How does an antibody grip a surface that mixes hydrophobic side chains, charges of both signs and exposed backbone? This site, on a helix-turn-helix domain-containing protein from Sphingomonadales, spreads all three across a helix, a loop and neighbouring strands. All structures and binding effects here come from computation rather than measurement.

Target sequence: MPSPNRTEHLRGQDRRPTVEPITMRVPDACRYLGIGRSTLYVLIAKGEVEIIKLGSSTLVLTASLRRLVDGRREPRGGLVEGDD

Starting antibody Fv: VH: QVQLVQSGAEVKKPGASVKVSCKASGYTFTDHFMHWVRQAPGQGLEWMGTIYPEDGVTNYAQKFQGRVSMTRDTSTSTVYMELSSLRYEDTAVYYCARNLLEPLGGFPYTAIIALDYWGQGTLVTVSS VL: QSVLTQPASVSGSPGQSITISCTGTSSDVGNFDRVSWYQQHPGKAPKLMIYEVSKRPSGVSSRFSGSKSGNTASLTISGLQAEDEADYYCFSSGKYTPFVFGGGTKLTVL

Structure prediction before any mutation:
């Protein structure tokens, strides 16, 4: 199945986002968060990262990765996230 | 019916290794983390580690790093826990236990911090 | 290292309600609804009684309920019966280990 957009033709004026995948495979999720597989699977096992099983494939829900990062952002005023 | 059936009791000498098996049935084996938990006589439950059977990725409690190895065979729906350099303190009942998954309206799955089905336990006795 | 603290023992009379506590930190109890509870009779494997603080699996009596306040999760058993005499464990995540059990509580029915 051909990719409709393998090369971006955009210049800096048109910054419309590409469609972010609703799910991604485990290696992509690791790259997205900048972590190793063992760490990702700990997060999955804790329920902090949500998955979908399609047959034998484990797909990571992109929105759960974004929520995880957003929940760990430093609050305004320099406060630190509580222990996890 | 979900079932976890473990291998039989073992008697081992200090310094030896033991390998306990846990055969799963009644569910999709590769969907659920499998945990290993032990219980020394008269003591509480102690989490040892977990394996994700689809790809064999493991996470171990720090106490067991370097002595424990968890593996699986997807063709037989079986997980294994091997503990090496056995000591008298390793005398315990060893359990496998399945991690609960909760569908959110069919998907996505969320792993829940809960162990919903347990094997019958395997007594490992370390004695001279 | 994370420690989930439970009382060593509790007791009650038939028909009474009792509560077993499980105290941890914000990261293993307070900030998340992650605590599960297990009943273990002598010589048997543990049985899941409560998960996600207050949810009851199918087949578990409604006499068992769970709650949380601050960093303490609680298992409450109402209408206490002789068969409730068992060891009870809480389970959650820990900061330095993915998962941890509480030390366990022996429930005696007098």
């Amino acid at each position: 199945m051909p990719s409709p957009n393998r090369t971006e033709h955009l210049r800096g004026q048109d910054r419309r986002p590409t469609v972010e995948p609703i799910t991604m495979r485990v290696p992509d999720a690791c790259r997205y968060l900048g972590i190793g597989r063992s760490t990702l699977y700990v997060l999955i096992a804790k329920g902090e990262v949500e998955i979908i099983k399609l047959g034998s494939s484990t797909l990571v829900l992109t929105a759960s990765l974004r929520r995880l990062v957003d929940g760990r952002r430093e609050p305004r005023g320099g406060l630190v996230e509580g222990d996890d | 019916q979900v079932q976890l059936v473990q291998s039989g009791a073992e008697v081992k000498k200090p310094g030896a290794s033991v390998k306990v098996s846990c055969k799963a049935s009644g569910y999709t084996f590769t969907d659920h983390f499998m945990h290993w938990v032990r219980q020394a006589p008269g003591q509480g439950l102690e989490w040892m580690g977990t394996i994700y059977p689809e790809d064999g990725v493991t996470n171990y409690a720090q106490k067991f790093q370097g002595r424990v190895s968890m593996t699986r065979d997807t063709s037989t729906s079986t997980v294994y826990m091997e503990l090496s350099s056995l000591r008298y303190e390793d005398t315990a009942v060893y359990y496998c236990a399945r991690n609960l998954l909760e569908p959110l309206g069919g998907f996505p799955y969320t792993a829940i911090i809960a162990l919903d089905y347990w094997g019958q336990g395997t007594l490992v006795t370390v004695s001279s | 290292q994370s420690v989930l603290t439970q009382p060593a023992s509790v007791s009650g009379s038939p028909g009474q309600s009792i509560t077993i506590s499980c105290t941890g930190t914000s990261s293993d109890v307070g900030n998340f609804d992650r605590v599960s509870w297990y009943q273990q009779h002598p010589g048997k494997a543990p049985k899941l009684m409560i998960y996600e603080v207050s949810k009851r699996p199918s087949g578990v009596s409604s006499r068992f309920s769970g709650s949380k306040s601050g960093n303490t999760a609680s298992l409450t058993i109402s209408g206490l019966q002789a068969e409730d005499e068992a060891d009870y464990y809480c389970f959650s995540s820990g900061k330095y280990t993915p998962f941890v059990f509480g030390g366990g509580t022996k429930l005696t029915v007098l």

Numbering is sequential along each chain. Binder residues are labelled VH or VL; unlabelled residues belong to the target.

## Variant 1

Problem: VH Ile112, in CDR-H3, only grazes Ala45 of the target helix. If I introduce VH I112T, does binding go down?

Solution: No, predicted binding goes up, and this becomes the running best. VH Thr112 lightly contacts Ala45, Lys46 and Gly47. Meanwhile VL Arg34 gives up its Glu48 salt bridge, escapes the like charge of Lys46, and hydrogen-bonds to the backbone of Lys46 and Gly47. That rearrangement may explain the gain.

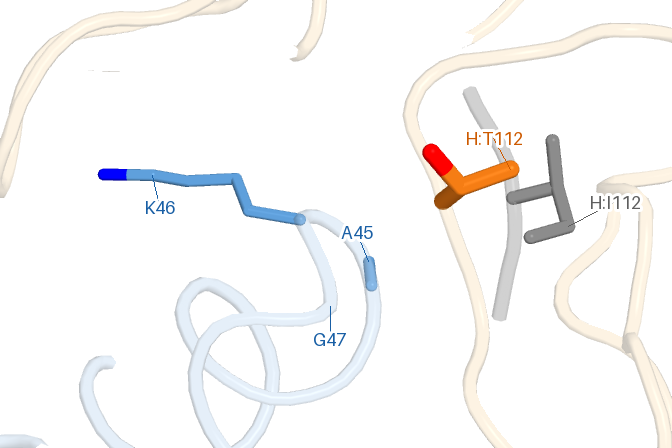
VH I112T beside Ala45, Lys46 and Gly47, with the old side chain gray, the new one orange and target residues blue. Throughout, dashed lines are the polar contacts of just the one model drawn; the text follows the consensus of the predictions, so the two can differ.

## Variant 2

Problem: VL Phe99, in CDR-L3, rests against Ala45 and Lys46. Does the VL F99H variant bind more tightly than the running best?

Solution: No; predicted binding is far weaker, so phenylalanine stays. No reliable bound arrangement emerges. The smaller, more polar histidine probably covers this end of the helix poorly.

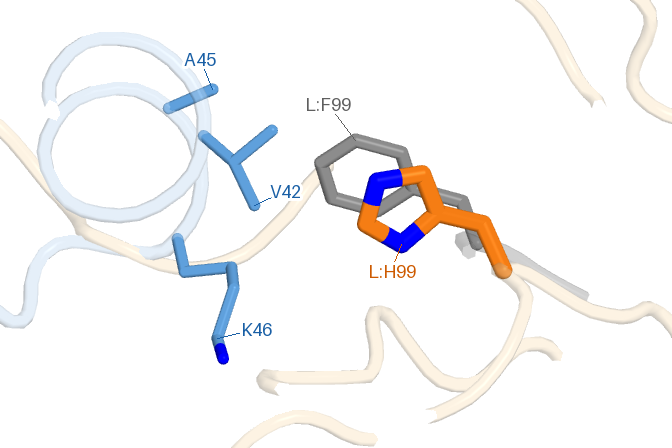
VL F99H overlaid on the earlier design's pose, with Val42, Ala45 and Lys46.

## Variant 3

Problem: VH Phe33, in CDR-H1, lies against Tyr41, Ile44 and Ala45. Would you expect VH F33Y to destabilise the complex?

Solution: Yes, the complex is predicted to be greatly destabilised, and the mutation is dropped. The binder cannot be placed with confidence. The added hydroxyl may be hard to accommodate on this hydrophobic patch.

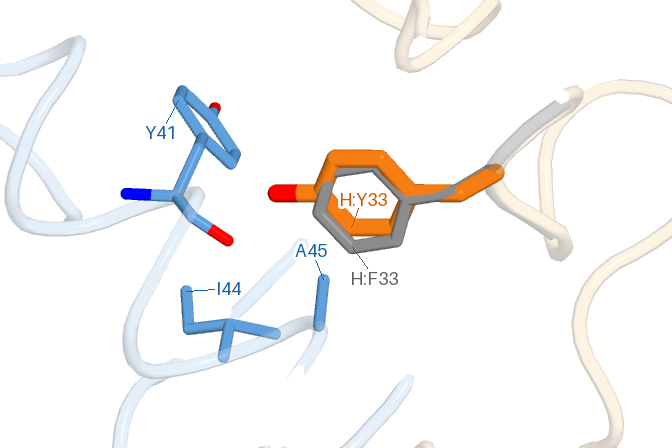
VH F33Y overlaid on the earlier design's pose, with Tyr41, Ile44 and Ala45.

## Variant 4

Problem: VL Gly94, in CDR-L3, has no consistent target contact. After VL G94W, does the binder attach better?

Solution: No, it is predicted to attach far less well, so glycine stays. There is no dependable structure to inspect, but tryptophan could crowd the interface or distort a loop that needs glycine's flexibility.

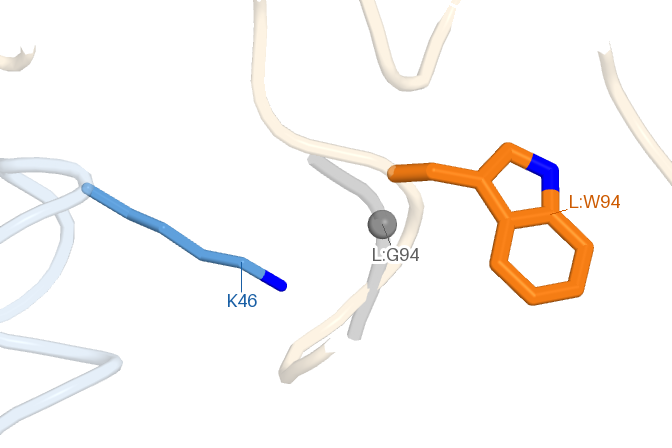
VL G94W shown with Lys46.

## Variant 5

Problem: VH Val57, in CDR-H2, contacts Arg37 and Tyr41, while VH Leu104, in CDR-H3, meets Glu50. If I introduce VH V57Y and VH L104Y, does binding go down?

Solution: Yes, predicted binding drops sharply, and neither is kept. The bound geometry becomes uncertain. Either ring might be too bulky, but their effects cannot be separated.

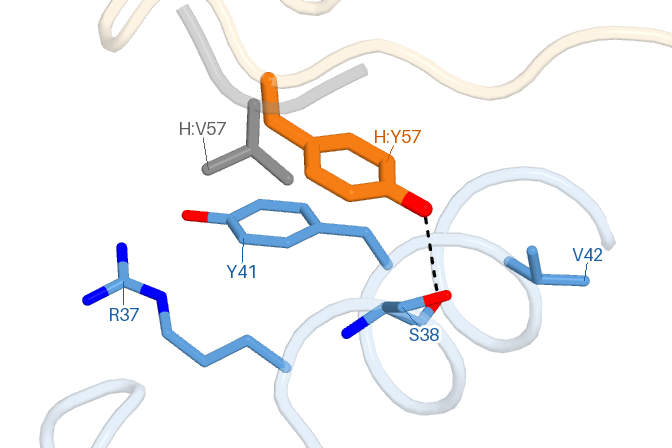
VH V57Y shown with Arg37, Ser38, Tyr41 and Val42.

## Variant 6

Problem: VH Pro108, in CDR-H3, just brushes Ile51, Ile52 and Leu61. Does the VH P108H variant bind more tightly than the running best?

Solution: Yes, it is predicted to bind much more tightly and becomes the running best. VH His108 hydrogen-bonds to Glu50 and sits against Glu50, Ile52 and Leu61. Next door, VH Phe107 gains a backbone-to-backbone hydrogen bond with Lys53 and contact with Leu54, although VH Ala111 loses its backbone bond to Gly47. Histidine appears to suit this partly polar, partly hydrophobic surface, and removing proline's constraint may help the loop pair with the target strand.

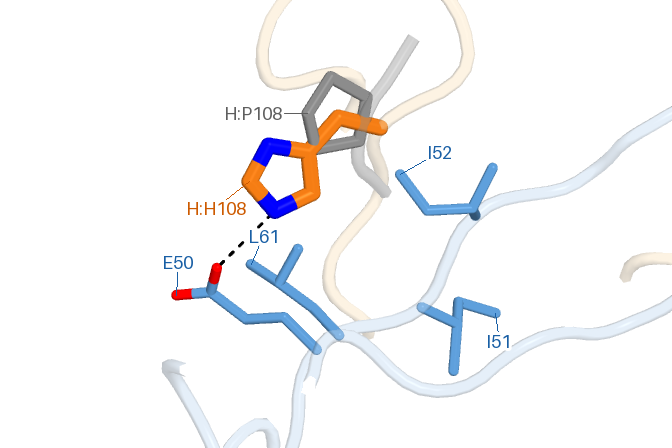
VH P108H shown with Glu50, Ile51, Ile52 and Leu61.

## Variant 7

Problem: VH Ala111, in CDR-H3, nestles against Ala45. Would you expect VH A111Y to destabilise the complex?

Solution: Yes, the modelled complex is less stable, so alanine stays. VH Tyr111 contacts Ile44, Ala45 and Ile51 and restores the backbone bond to Gly47. However, VH Tyr52 loses its packing against Thr58, and VH Phe107 against Leu54. Making room for the ring seems to cost more elsewhere than it gains locally.

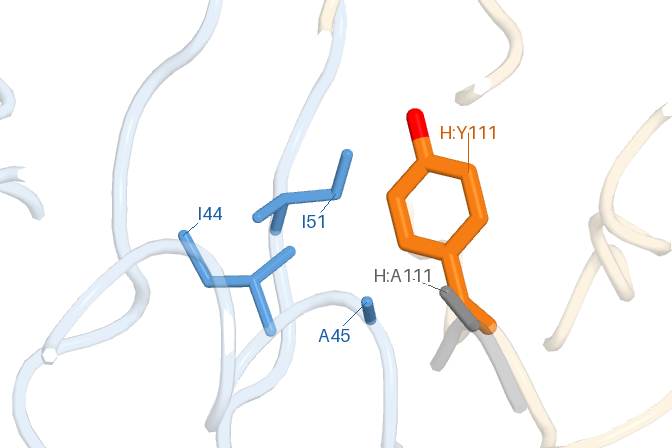
VH A111Y shown with Ile44, Ala45 and Ile51.

## Variant 8

Problem: VL Gly30, in CDR-L1, makes no lasting target contact. After VL G30R, does the binder attach better?

Solution: Yes, it is predicted to attach better, and the mutation joins the running best. VL Arg30 makes no lasting contact either, so the contacts do not explain the gain.

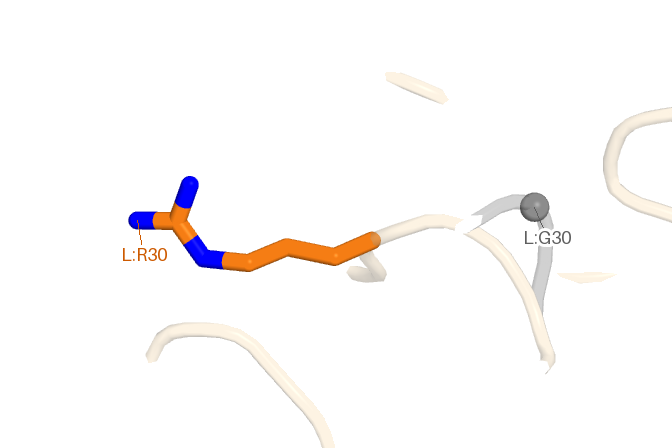
VL G30R, with the old binder overlaid on the new pose and no target residue close enough to draw.

## Variant 9

Problem: VH Phe107, in CDR-H3, pairs its backbone with Lys53 and leans on Leu54. If I introduce VH F107G, does binding go down?

Solution: Yes, predicted binding drops, and the running best stands. The backbone bond survives and VH Glu54 gains contact with Ser56, but the Leu54 contact disappears. VH His108 also loses its hydrogen bond and packing with Glu50, and VH Tyr52 its packing with Thr58. These indirect losses may matter more than the ring's own contact.

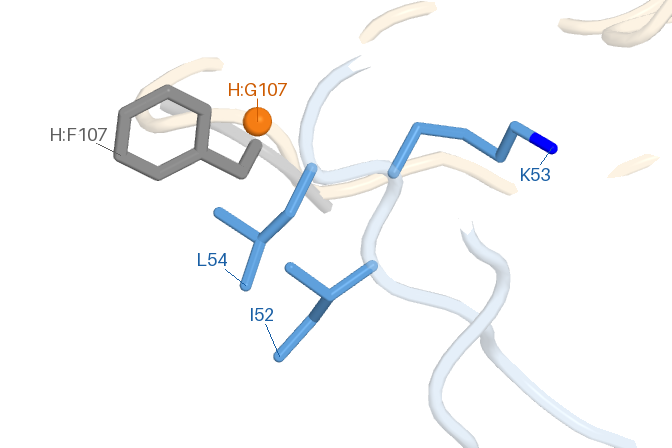
VH F107G shown with Ile52, Lys53 and Leu54.

## Variant 10

Problem: VH Phe33 still covers Tyr41, Ile44 and Ala45. With VH His108 and VL Arg30 now present, would you expect VH F33Y to destabilise the complex?

Solution: Yes, predicted stability falls steeply, and phenylalanine stays. This time VH Tyr33 keeps those contacts and hydrogen-bonds to the Tyr41 backbone, while VH Asn59 loses its packing against Ser38. The new bond probably fails to repay the cost of stripping water from the hydroxyl and fitting it in.

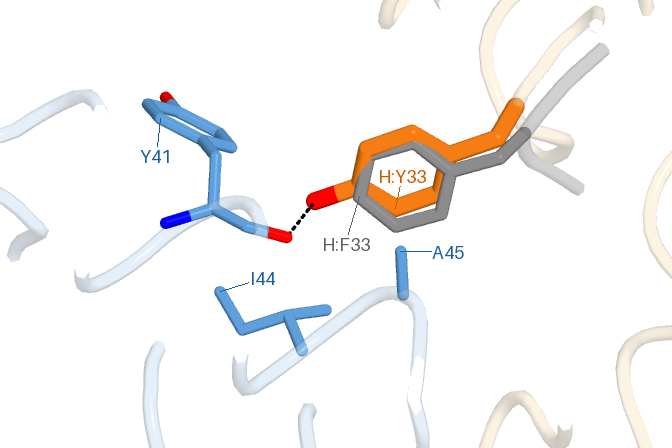
VH F33Y shown with Tyr41, Ile44 and Ala45.

## Variant 11

Problem: VH Leu101, in CDR-H3, skims Ile51, while VH Phe33 covers the same helix patch. Does a variant combining VH F33Y and VH L101V bind more tightly than the running best?

Solution: No; predicted binding is far weaker, and both are discarded. No trustworthy pose results. VH F33Y is the likely cause given its effect alone, while the valine's contribution is unknown.

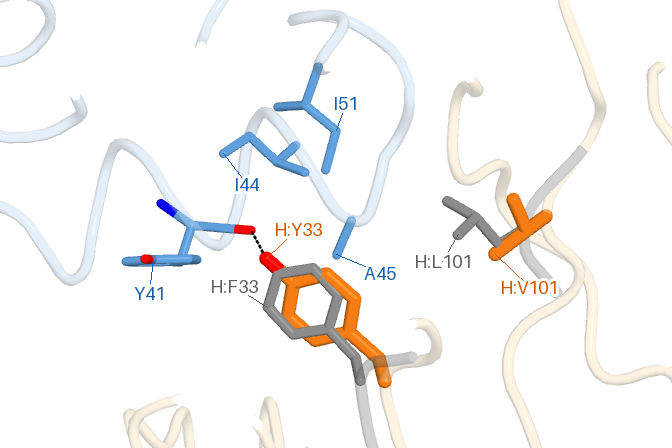
VH F33Y and VH L101V shown with Tyr41, Ile44, Ala45 and Ile51.

## Variant 12

Problem: In CDR-H3, VH Thr110 grazes Gly47 and Glu50, and VH Thr112 grazes Ala45, Lys46 and Gly47. After VH T110I and VH T112S, does the binder attach better?

Solution: Yes, it is predicted to attach better, and both join the running best. VH Ile110 settles against Gly47, while VH Ser112 keeps the same light contacts. VH Val57 gains contact with Ser38, though packing is lost between VH Tyr52 and Thr58 and between VH His108 and Glu50. Isoleucine may cover the target loop better, but neither mutation can be credited alone.

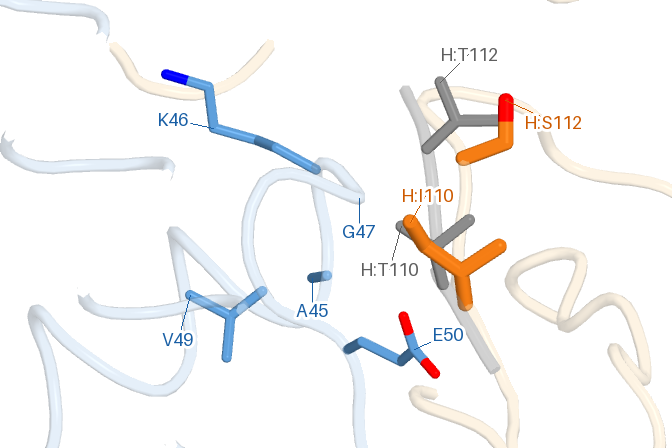
VH T110I and VH T112S shown with Ala45, Lys46, Gly47, Val49 and Glu50.

## Variant 13

Problem: VH Asn99, in CDR-H3, hydrogen-bonds to the Ala45 backbone. If I introduce VH N99Q, does binding go down?

Solution: No, predicted binding holds steady, and the running best is unchanged. VH Gln99 keeps the bond and adds packing against Ala45. Lys46 gains contact with VL Ser93 and a hydrogen bond with the VL Gly94 backbone. Either amide apparently serves, and the extra contacts bring no clear benefit.

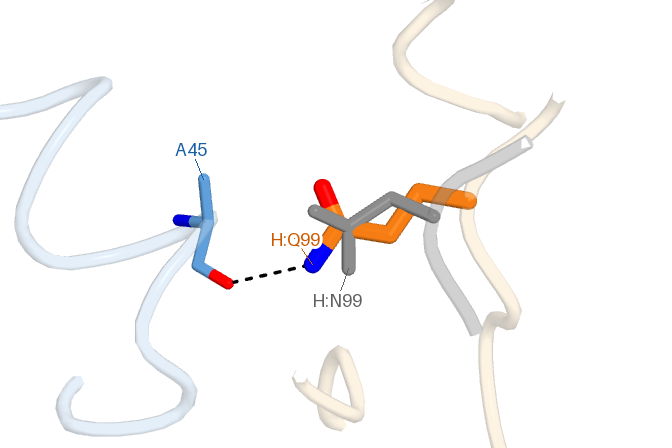
VH N99Q shown with Ala45.

## Variant 14

Problem: VH Phe107 still pairs with Lys53 and contacts Leu54. With VH Ile110 and VH Ser112 present, does the VH F107G variant bind more tightly than the running best?

Solution: No, predicted binding is essentially unchanged, and phenylalanine stays. The backbone bond persists without the Leu54 contact. VH Val57 loses Ser38, and VH His108 loses Leu61 but, unlike in variant 9, keeps its Glu50 hydrogen bond. That may be why the ring is now dispensable.

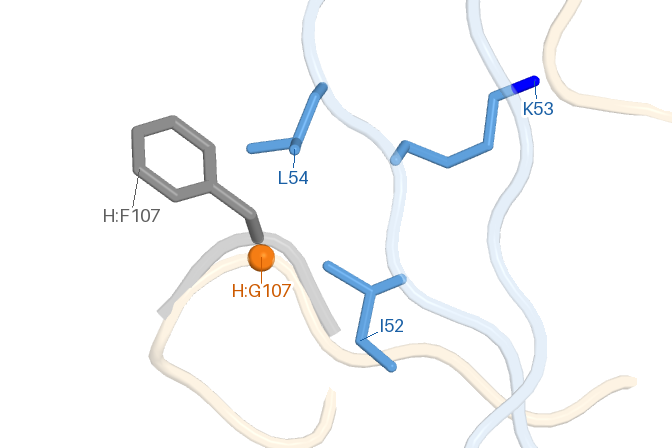
VH F107G beside Ile52, Lys53 and Leu54.

## Variant 15

Problem: VL Asp33, in CDR-L1, has no regular partner on the target. Would you expect VL D33S to destabilise the complex?

Solution: No, predicted stability stays about the same, and the mutation is not kept. VL Ser33 finds no partner either, and VH Val57 loses contact with Ser38. This position probably contributes little to the interface.

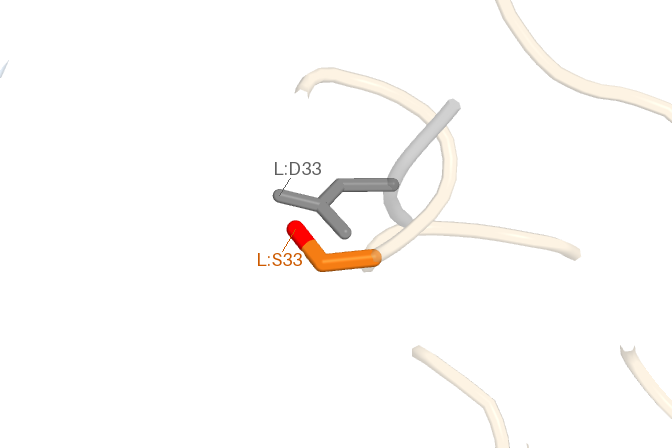
VL D33S, with no target residue close enough to draw.

## Variant 16

Problem: VL Ser93, in CDR-L3, only just reaches Lys46. After VL S93D, does the binder attach better?

Solution: No, it is predicted to attach about as before, so serine stays. VL Asp93 forms a salt bridge and packs with Lys46, but also approaches the negative Glu48, and VH Val57 loses contact with Ser38. Attraction and repulsion plausibly cancel.

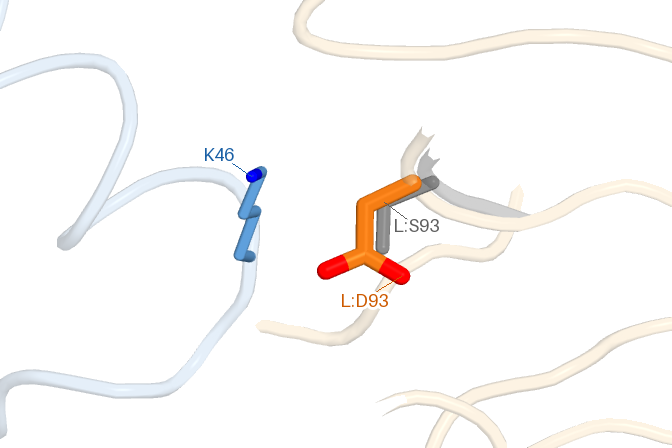
VL S93D shown with Lys46.

## What the target wants

The overall best is variant 12, carrying VH P108H, VH T110I, VH I112S and VL G30R. Its interface is modelled confidently, and its predicted binding is far better than the starting design's.

Final sequence: VH: QVQLVQSGAEVKKPGASVKVSCKASGYTFTDHFMHWVRQAPGQGLEWMGTIYPEDGVTNYAQKFQGRVSMTRDTSTSTVYMELSSLRYEDTAVYYCARNLLEPLGGFHYIASIALDYWGQGTLVTVSS VL: QSVLTQPASVSGSPGQSITISCTGTSSDVRNFDRVSWYQQHPGKAPKLMIYEVSKRPSGVSSRFSGSKSGNTASLTISGLQAEDEADYYCFSSGKYTPFVFGGGTKLTVL

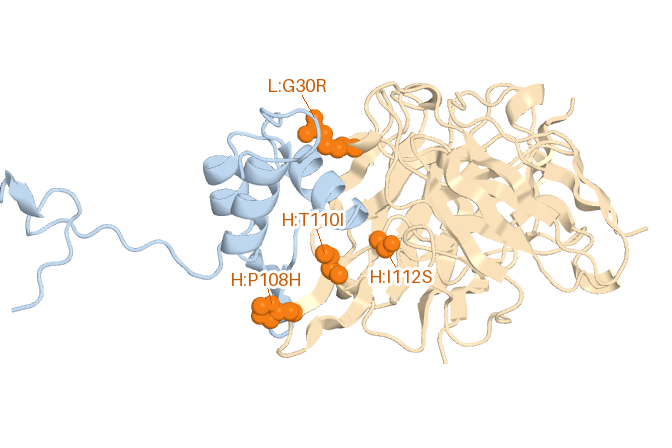
The final complex, with the target pale blue, the binder pale orange and side chains that differ from the start as orange spheres.

On the target helix, the predictions favor hydrophobic rings at VH Phe33 and VL Phe99, a small residue at VH Ala111, and an amide at VH position 99. Polar contacts border this patch: VH Asp31 and VH Glu54 form salt bridges with Lys53, VH Asp55 pairs with Arg37, and VH Tyr52 hydrogen-bonds to Lys53 and Thr58.

Along the strand, they favor backbone pairing through VH positions 107 and 109, with VH His108 between them bonding to Glu50. At the target loop, they favor hydrophobic VH Ile110 together with a small polar residue at VH position 112, and VL Arg34 bonding to backbone. VL Arg30 helps for reasons that remain unclear.

They disfavor a hydroxyl at VH position 33, histidine at VL position 99, and large aromatics at VL position 94, VH position 111, or VH positions 57 and 104 together. An acid at VL position 93, near both Lys46 and Glu48, offers no predicted gain.